Client: The target is bacterial 3-oxoacyl-[acyl-carrier-protein] reductase, FabG.

Target sequence: MTTANKTALVTGASRGIGRAIAERLARDGFTVVVNYAGNKASADETVLAIKNNGGNAVAIQADVSSESDVTRLFAEAKAIHNQLDVVVHSAGIMPMVKITPAGLAEFDKIISTNLRGAFMVLANAAESLQEGGRIIALSTSVIAKSFPAYGPYIASKAGVEGLVHVLANELRGRNITVNAVAPGPTGTDLFPER

Starting nanobody sequence: QVQLVESGGGLVQAGGSLRLSCAASGFTVSNYYMAWYRQAPGKEREWVAAIEQNKGTTKYADSVKGRFTISRDNAKNTVYLQMNSLKPEDTAVYYCYVLSLEQYWGQGTQVTVSA

In silico complex, binder last:
């Protein structure tokens, strides 16, 4: 209700948990930037679903592994209402990769997207957010499971948790919160009802 | 209704300069994020430069920093892209862009940089 002119950015919001979070933020009154990398049609479906429920959203293409894309994404997200209030970093990949020398190229892709991308999103969020803003990065409960072929994925998400803890301390005094959250069956666990 | 009309494209030798104009109607340019994008044949459209609403803070892609300057003239409701030290890889169709709850694009103007 009192969230008029507030903006939320959800990375990786065209499908899955990112979409569910985008839809919940829109129901809470945020104008939602639905970020997607390659699937415009899915992102447009998310935007349409939000608008059909009386919300506001815009789809903005950006690859979080690209520094220039992330810079542009944040500039455009902030431009919607001349402020940015919530960032949810949901974008990521999870290819199955065993720890062998042959897996190095796929390891690099996972690190580039999941860890380097998270660093760039977190850094830009810290620079762009209003006082009272929130930064949420999605983690995974799989970190503790040590499943075969999850090595690079687990490493990337453990790294994201490390970045989140440090950034939360670096932003102390600016009234901005930073959390890593392993979501439940739906993304709505991230925004409990009051 | 929002309209964006680009002009100023053309053929220029490497090392030369061009100034693109984007005449806007249906909105006030200083109230919105405005940008230039470009698209070379067979490539995806890429962001080049932007000017933010109100204060007019500018941002640039790494490939054009120091060579291109985005600006606006509020009295003419026009956004410019000054392109200096042009290179063959700057050859593309250049599009003006405005962002609100909707995304609007101009028709584009061709820039061709010969070796």
């Amino acid at each position: 209700m009192t969230t008029a002119n507030k903006t939320a950015l959800v990375t990786g919001a065209s499908r899955g948990i990112g979409r569910a979070i985008a839809e919940r933020l829109a129901r809470d009154g945020f104008t939602v930037v639905v970020n997607y990398a390659g699937n415009k049609a899915s992102a447009d479906e998310t935007v349409l679903a939000i608008k059909n429920n009386g919300g506001n959203a815009v789809a903005i293409q950006a690859d979080v592994s690209s520094e220039s894309d992330v810079t542009r994404l944040f500039a455009e997200a902030k431009a919607i209402h001349n402020q940015l209030d919530v960032v949810v970093h949901s974008a990521g990949i999870m290819p199955m990769v065993k720890i062998t020398p042959a897996g190095l190229a796929e390891f690099d892709k996972i690190i580039s997207t999941n860890l380097r991308g998270a660093f760039m999103v977190l850094a830009n969020a810290a620079e762009s957010l209003q006082e009272g803003g929130r930064i949420i990065a999605l983690s995974t409960s799989v970190i503790a499971k040590s499943f075969p072929a999850y090595g690079p994925y687990i490493a990337s998400k453990a790294g994201v948790e490390g970045l989140v803890h440090v950034l939360a301390n670096e932003l102390r005094g600016r009234n901005i919160t930073v959390n890593a959250v392993a979501p439940g069956p739906t993304g709505t666990d991230l925004f409990p009802e009051r | 209704q929002v309209q964006l009309v680009e002009s100023g494209g053309g053929l220029v030798q490497a090392g030369g300069s061009l100034r693109l104009s984007c005449a806007a109607s249906g909105f006030t340019v200083s109230n919105y994020y405005m940008a230039w994008y470009r698209q070379a044949p067979g490539k995806e459209r890429e962001w080049v430069a932007a000017i933010e609403q109100n204060k007019g803070t500018t941002k640039y892609a790494d490939s054009v920093k120091g060579r291109f300057t985005i600006s606006r003239d509020n009295a003419k409701n026009t956004v410019y892209l000054q392109m200096n030290s042009l290179k063959p890889e700057d050859t593309a169709v250049y599009y003006c862009y405005v962002l609100s709850l909707e995304q609007y694009w101009g028709q584009g103007t061709q820039v061709t940089v010969s070796a």

Consultant: All the structures and binding effects I describe come from computational prediction, not laboratory measurement.

Client: Is the first step, S100W, harmful or helpful?

Consultant: Harmful, apparently, with a large predicted loss. Ser100 in the binder's CDR3 only grazes the target's Ile80, and with tryptophan there is no reliable binding arrangement. The bulky ring may not fit, so the starting design remains our baseline.

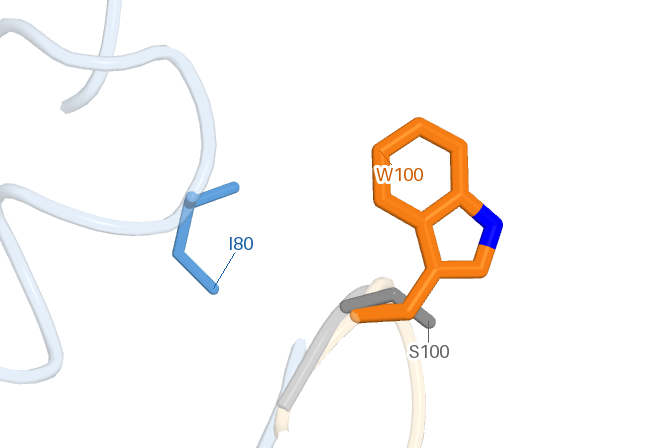
S100W overlaid on the earlier pose near target Ile80, with the old side chain gray, the new one orange and the target blue. Dashes in these pictures mark polar contacts in a single prediction; some don't hold up in repeat predictions, and the text doesn't count them.

Client: Is Q103R deleterious to binding?

Consultant: No, it is predicted to be neutral. Arginine keeps this CDR3 position's hydrogen bond to the backbone of target Ala59 but gives up contact with target Val58. Elsewhere, binder Lys59 gains contact with target Thr71, while binder Gln53 and Glu102 lose a hydrogen bond and a salt bridge, respectively. The baseline keeps Gln103.

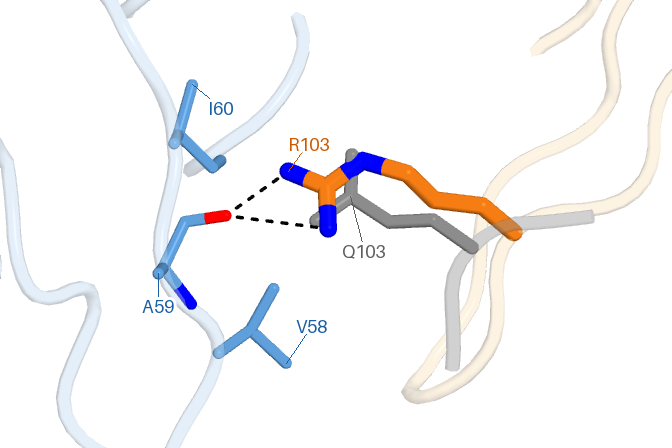
Q103R beside target Val58, Ala59 and Ile60.

Client: Evaluate K59F: better binder, worse binder, or equivalent?

Consultant: Better binder, as modelled. Lys59 in the binder's CDR2 rests against target Ala75, whereas phenylalanine also covers Thr71, one turn away on the same target helix. These small side chains probably suit a nonpolar partner. Although binder Gln53 loses its hydrogen bond to the backbone of target Ala79, K59F joins the baseline.

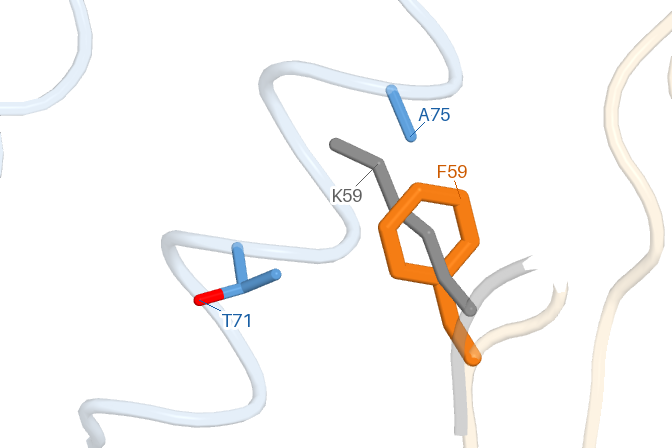
K59F beside target Thr71 and Ala75.

Client: Does Q53L/Q103F cost us anything in binding?

Consultant: Yes, a great deal of predicted binding is lost. In the baseline, binder Gln53 touches target Ala79 and hydrogen-bonds to target Asn82, while binder Gln103 lies against target Val58. With both amides replaced by hydrophobic groups, no convincing complex emerges. I cannot separate the two effects, and neither mutation is kept.

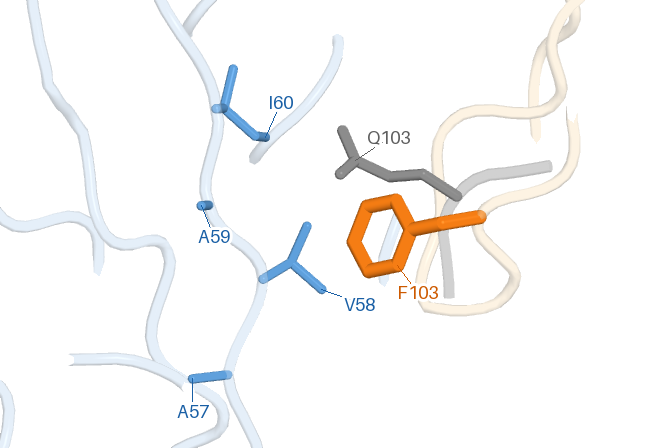
Q103F overlaid on the earlier pose, with target Ala57, Val58, Ala59 and Ile60.

Client: What's the binding verdict on N54D/Y97V?

Consultant: Unfavorable: much weaker predicted binding, so the baseline stands. Binder Asn54 and Tyr97 only brush target Asn82 and Glu76, respectively, yet the variant cannot be placed with confidence. Such light contacts do not explain so large a loss.

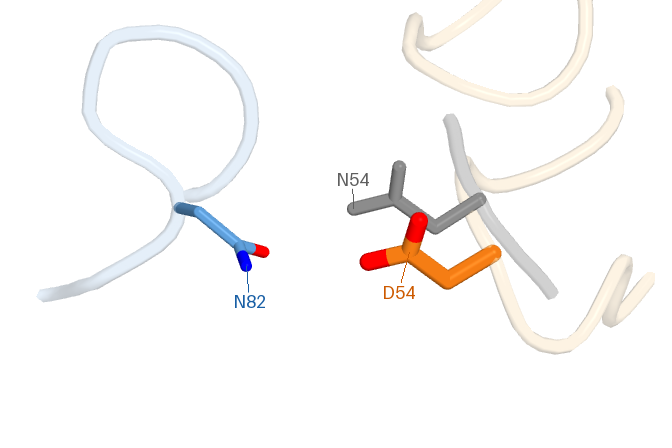
N54D beside target Asn82.

Client: Is Y33R/L99R harmful or helpful?

Consultant: Very harmful, the prediction suggests. Tyr33 in the binder's CDR1 covers target Ala75, Glu76 and Ala79, hydrogen-bonding to the glutamate, and Leu99 in CDR3 meets target Glu76 and Ile80. Arginines might seem suited to that acid, but the variant has no dependable pose and is dropped. Two long, charged side chains may be a poor match for the nonpolar surroundings.

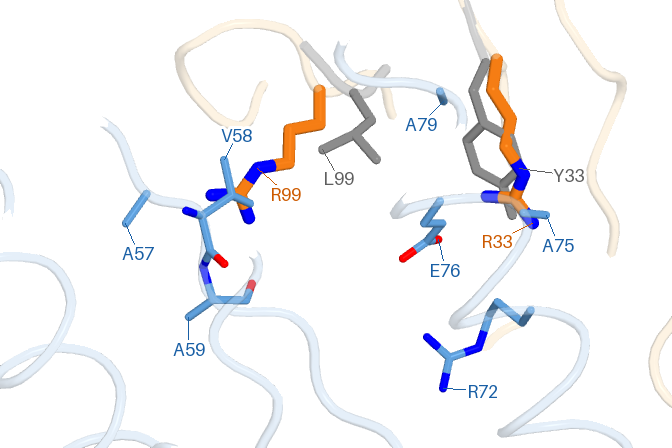
Y33R/L99R overlaid on the earlier pose, with target residues including Arg72, Ala75, Glu76 and Ala79.

Client: Is N54T/L99V deleterious?

Consultant: Yes, it is computed to be deleterious, and is not kept. Binder Thr54 loses the faint contact with target Asn82. Binder Val99 only skims target Glu76, Ala79 and Ile80, where leucine sits firmly against Glu76 and Ile80. Shorter reach may matter, though either mutation could be responsible.

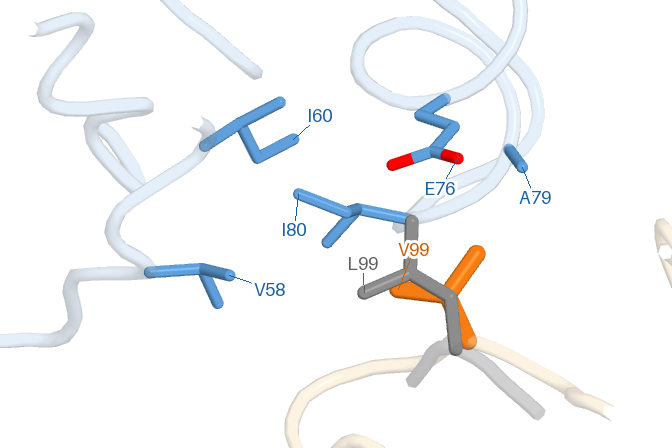
L99V with target Val58, Ile60, Glu76, Ala79 and Ile80.

Client: Evaluate Q53N: better, worse, or equivalent?

Consultant: A worse binder, by prediction. This CDR2 residue still hydrogen-bonds to target Asn82 but, one carbon shorter, no longer rests on target Ala79. That suggests the alanine contact is useful, and Gln53 stays.

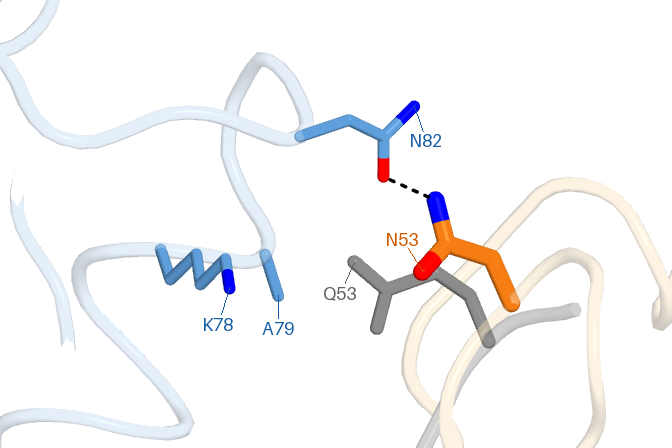
Q53N with target Lys78, Ala79 and Asn82.

Client: Does L99S cost us anything?

Consultant: Yes, modelled binding falls sharply. Leucine's contacts with target Glu76 and Ile80 give way to glancing ones with Glu76 and Ala79. Binder Gln53 also loses target Ala79, and binder Gln103 loses target Val58. In this setting, serine seems to offer nothing in exchange for the lost packing, so the baseline is unchanged.

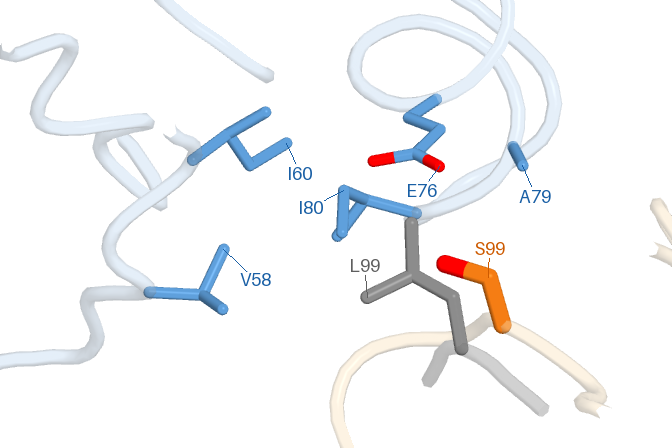
L99S with target Val58, Ile60, Glu76, Ala79 and Ile80.

Client: What's the verdict on Y33F?

Consultant: Favorable: much stronger predicted binding. Removing the hydroxyl ends the hydrogen bond to target Glu76, but the ring still covers target Ala75, Glu76 and Ala79 and now reaches Arg72. Binder Tyr37 also loses its bond to that glutamate. In return, the binder's framework engages target Ser68, with Trp47 touching it and Asp62 hydrogen-bonding to it, and binder Phe59 gains target Arg72. I infer that the binder settles more snugly along the helix without the hydroxyl. This becomes the baseline.

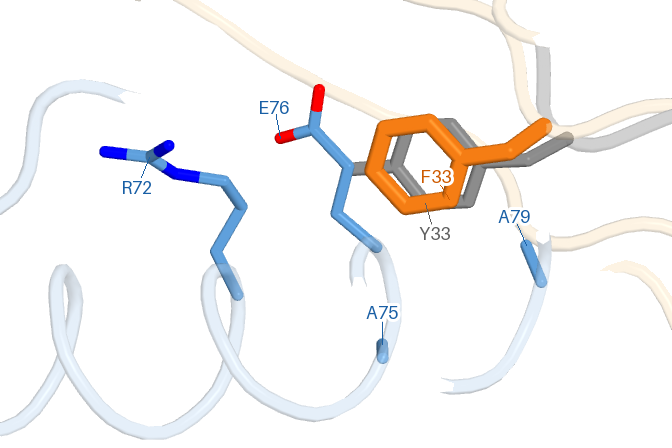
Y33F with target Arg72, Ala75, Glu76 and Ala79.

Client: Is F59M/L99S harmful or helpful?

Consultant: Helpful, according to the prediction, and both mutations are carried forward. Binder Met59 covers target Thr71, Arg72 and Ala75, as phenylalanine does. Binder Ser99 gives up target Ile80 but now both touches and hydrogen-bonds to target Glu76. Binder Glu52 gains target Ala75, while binder Phe33 and Gln103 lose target Arg72 and Val58, respectively.

The same serine fares badly alongside Tyr33 and Phe59, so its value appears to depend on whether the rest of the binder positions it for that bond. Still, neither mutation can take the credit alone.

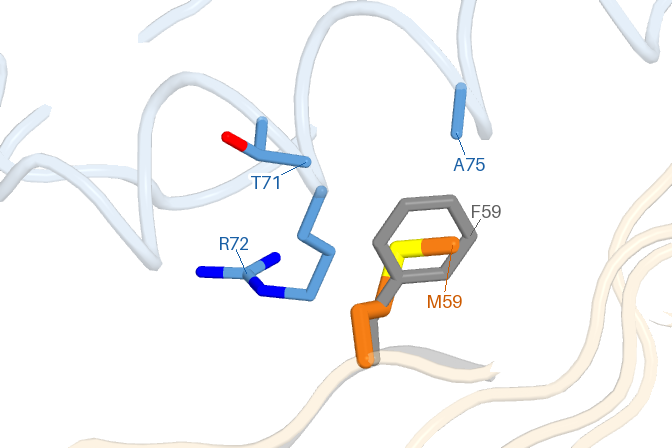
F59M with target Thr71, Arg72 and Ala75.

Client: Is Q53P deleterious?

Consultant: No, the expected effect is neutral. Proline cannot make glutamine's hydrogen bond to target Asn82, but it stays against target Ala79, so that bond looks dispensable. With nothing gained, the baseline keeps Gln53.

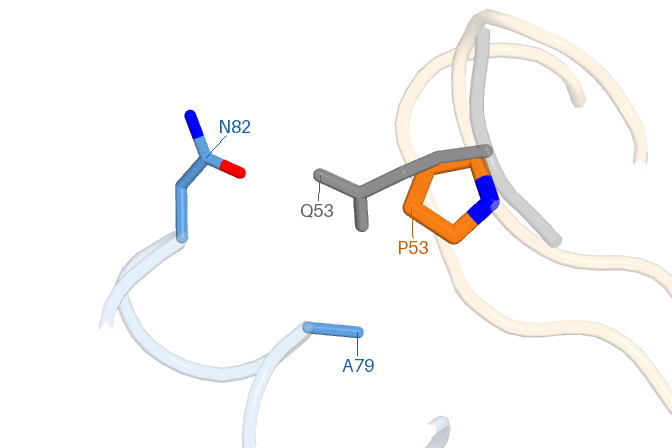
Q53P beside target Ala79 and Asn82.

Client: Evaluate Q53N on this baseline: better, worse, or equivalent?

Consultant: Equivalent, as computed, so it is not adopted. This time asparagine keeps both the bond to target Asn82 and the contact with target Ala79, which supports the idea that losing the alanine hurts in the earlier step. Elsewhere, binder Phe33 regains target Arg72 and binder Glu52 loses target Ala75.

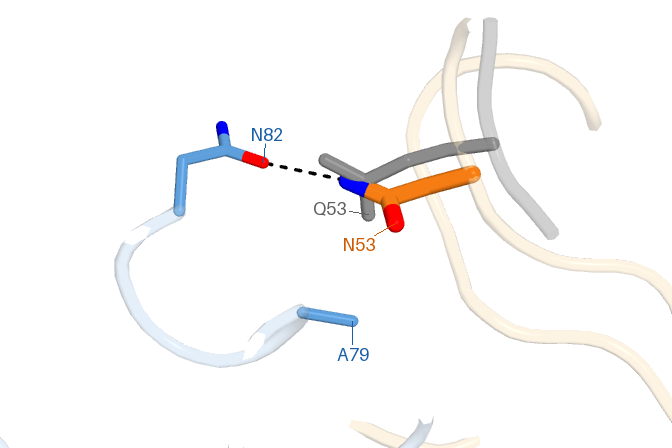
Q53N beside target Ala79 and Asn82.

Client: Does F33Y cost us anything?

Consultant: Yes, the predicted loss is large, and Phe33 stays. Tyrosine keeps target Ala75 and Glu76 and adds Ala79, and binder Tyr33 and Tyr37 both hydrogen-bond to the glutamate again. However, binder Trp47, Glu52 and Met59 lose target Ser68, Ala75 and Arg72, respectively. These hydrogen bonds seem to come at the expense of a better fit along the helix.

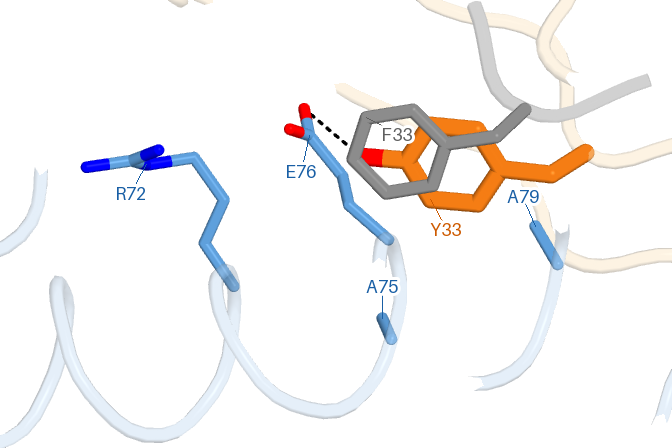
F33Y with target Arg72, Ala75, Glu76 and Ala79.

Client: What's the binding verdict on F33N?

Consultant: Unfavorable: far weaker modelled binding, so it is set aside. Phenylalanine lies across target Ala75 and Glu76, and with asparagine the binder has no trustworthy placement. A small polar amide probably cannot replace the ring's broad nonpolar face.

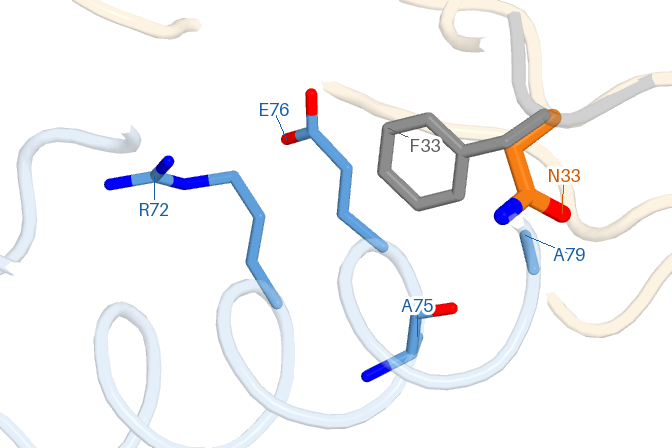
F33N overlaid on the earlier pose, with target Arg72, Ala75, Glu76 and Ala79.

Client: Is Q53K harmful or helpful?

Consultant: Neither, going by the prediction. Lysine preserves the contact with target Ala79 and the bond to target Asn82, and adds a hydrogen bond to the alanine's backbone. The extra bond brings no evident benefit, so the baseline holds.

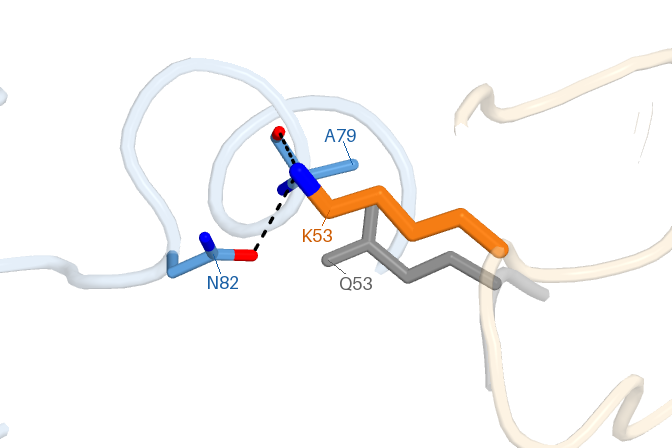
Q53K beside target Ala79 and Asn82.

Client: Is L101D deleterious to binding?

Consultant: Yes, it is predicted to weaken binding. Leu101 in the binder's CDR3 leans on Asn56 in a target strand, whereas aspartate only grazes target Val58 and Ile80. Losing that packing and placing a charge near hydrophobic side chains are both plausible costs. Leu101 stays.

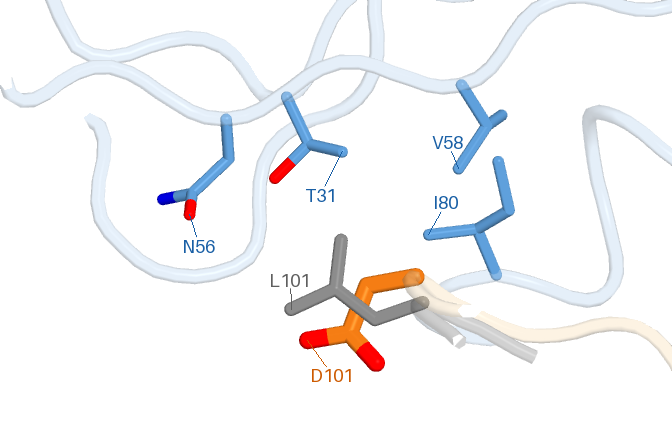
L101D with target Thr31, Asn56, Val58 and Ile80.

Client: Evaluate F33E: better binder, worse binder, or equivalent?

Consultant: A far worse binder, as modelled, with no credible complex. Glutamate removes the ring that covers target Ala75 and Glu76, and its negative charge may repel the latter. The mutation is not kept.

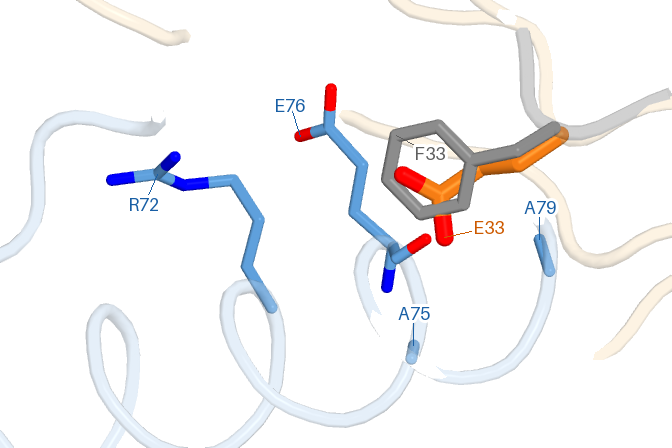
F33E overlaid on the earlier pose, with target Arg72, Ala75, Glu76 and Ala79.

Client: Which design comes out best overall?

Consultant: The one carrying Y33F/K59M/L99S, which has a confidently modelled interface and is predicted to bind far better than the start.

Final sequence: QVQLVESGGGLVQAGGSLRLSCAASGFTVSNYFMAWYRQAPGKEREWVAAIEQNKGTTMYADSVKGRFTISRDNAKNTVYLQMNSLKPEDTAVYYCYVSSLEQYWGQGTQVTVSA

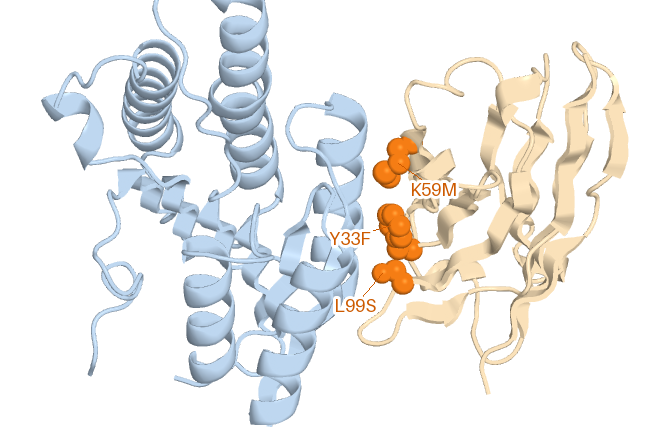
The final complex, with the target pale blue, the binder pale orange and the side chains that differ from the start as orange spheres.

Client: So what does this target want from a binder?

Consultant: The predictions favor close, largely nonpolar coverage of the target helix from Ser68 to Ile80. The clearest preference is phenylalanine at binder position 33, over target Ala75 and Glu76. Binder position 59 suits methionine or phenylalanine across target Thr71, Arg72 and Ala75, while the binder's Trp47 and Asp62 hold the Ser68 end.

In that setting, the binder's Ser99 and Tyr97 supply the hydrogen bonds to target Glu76. Binder position 53 accepts several side chains, apparently provided they still touch target Ala79. On the target's strands, binder Leu101 rests on Asn56 and binder Gln103 bonds to the Ala59 backbone.

On the binder, the predictions argue against tyrosine, asparagine or glutamate at 33, arginines together at 33 and 99, aspartate at 101, and shrinking 99 without a compensating contact. Above all, they disfavor gaining a hydrogen bond at the expense of packing along the helix.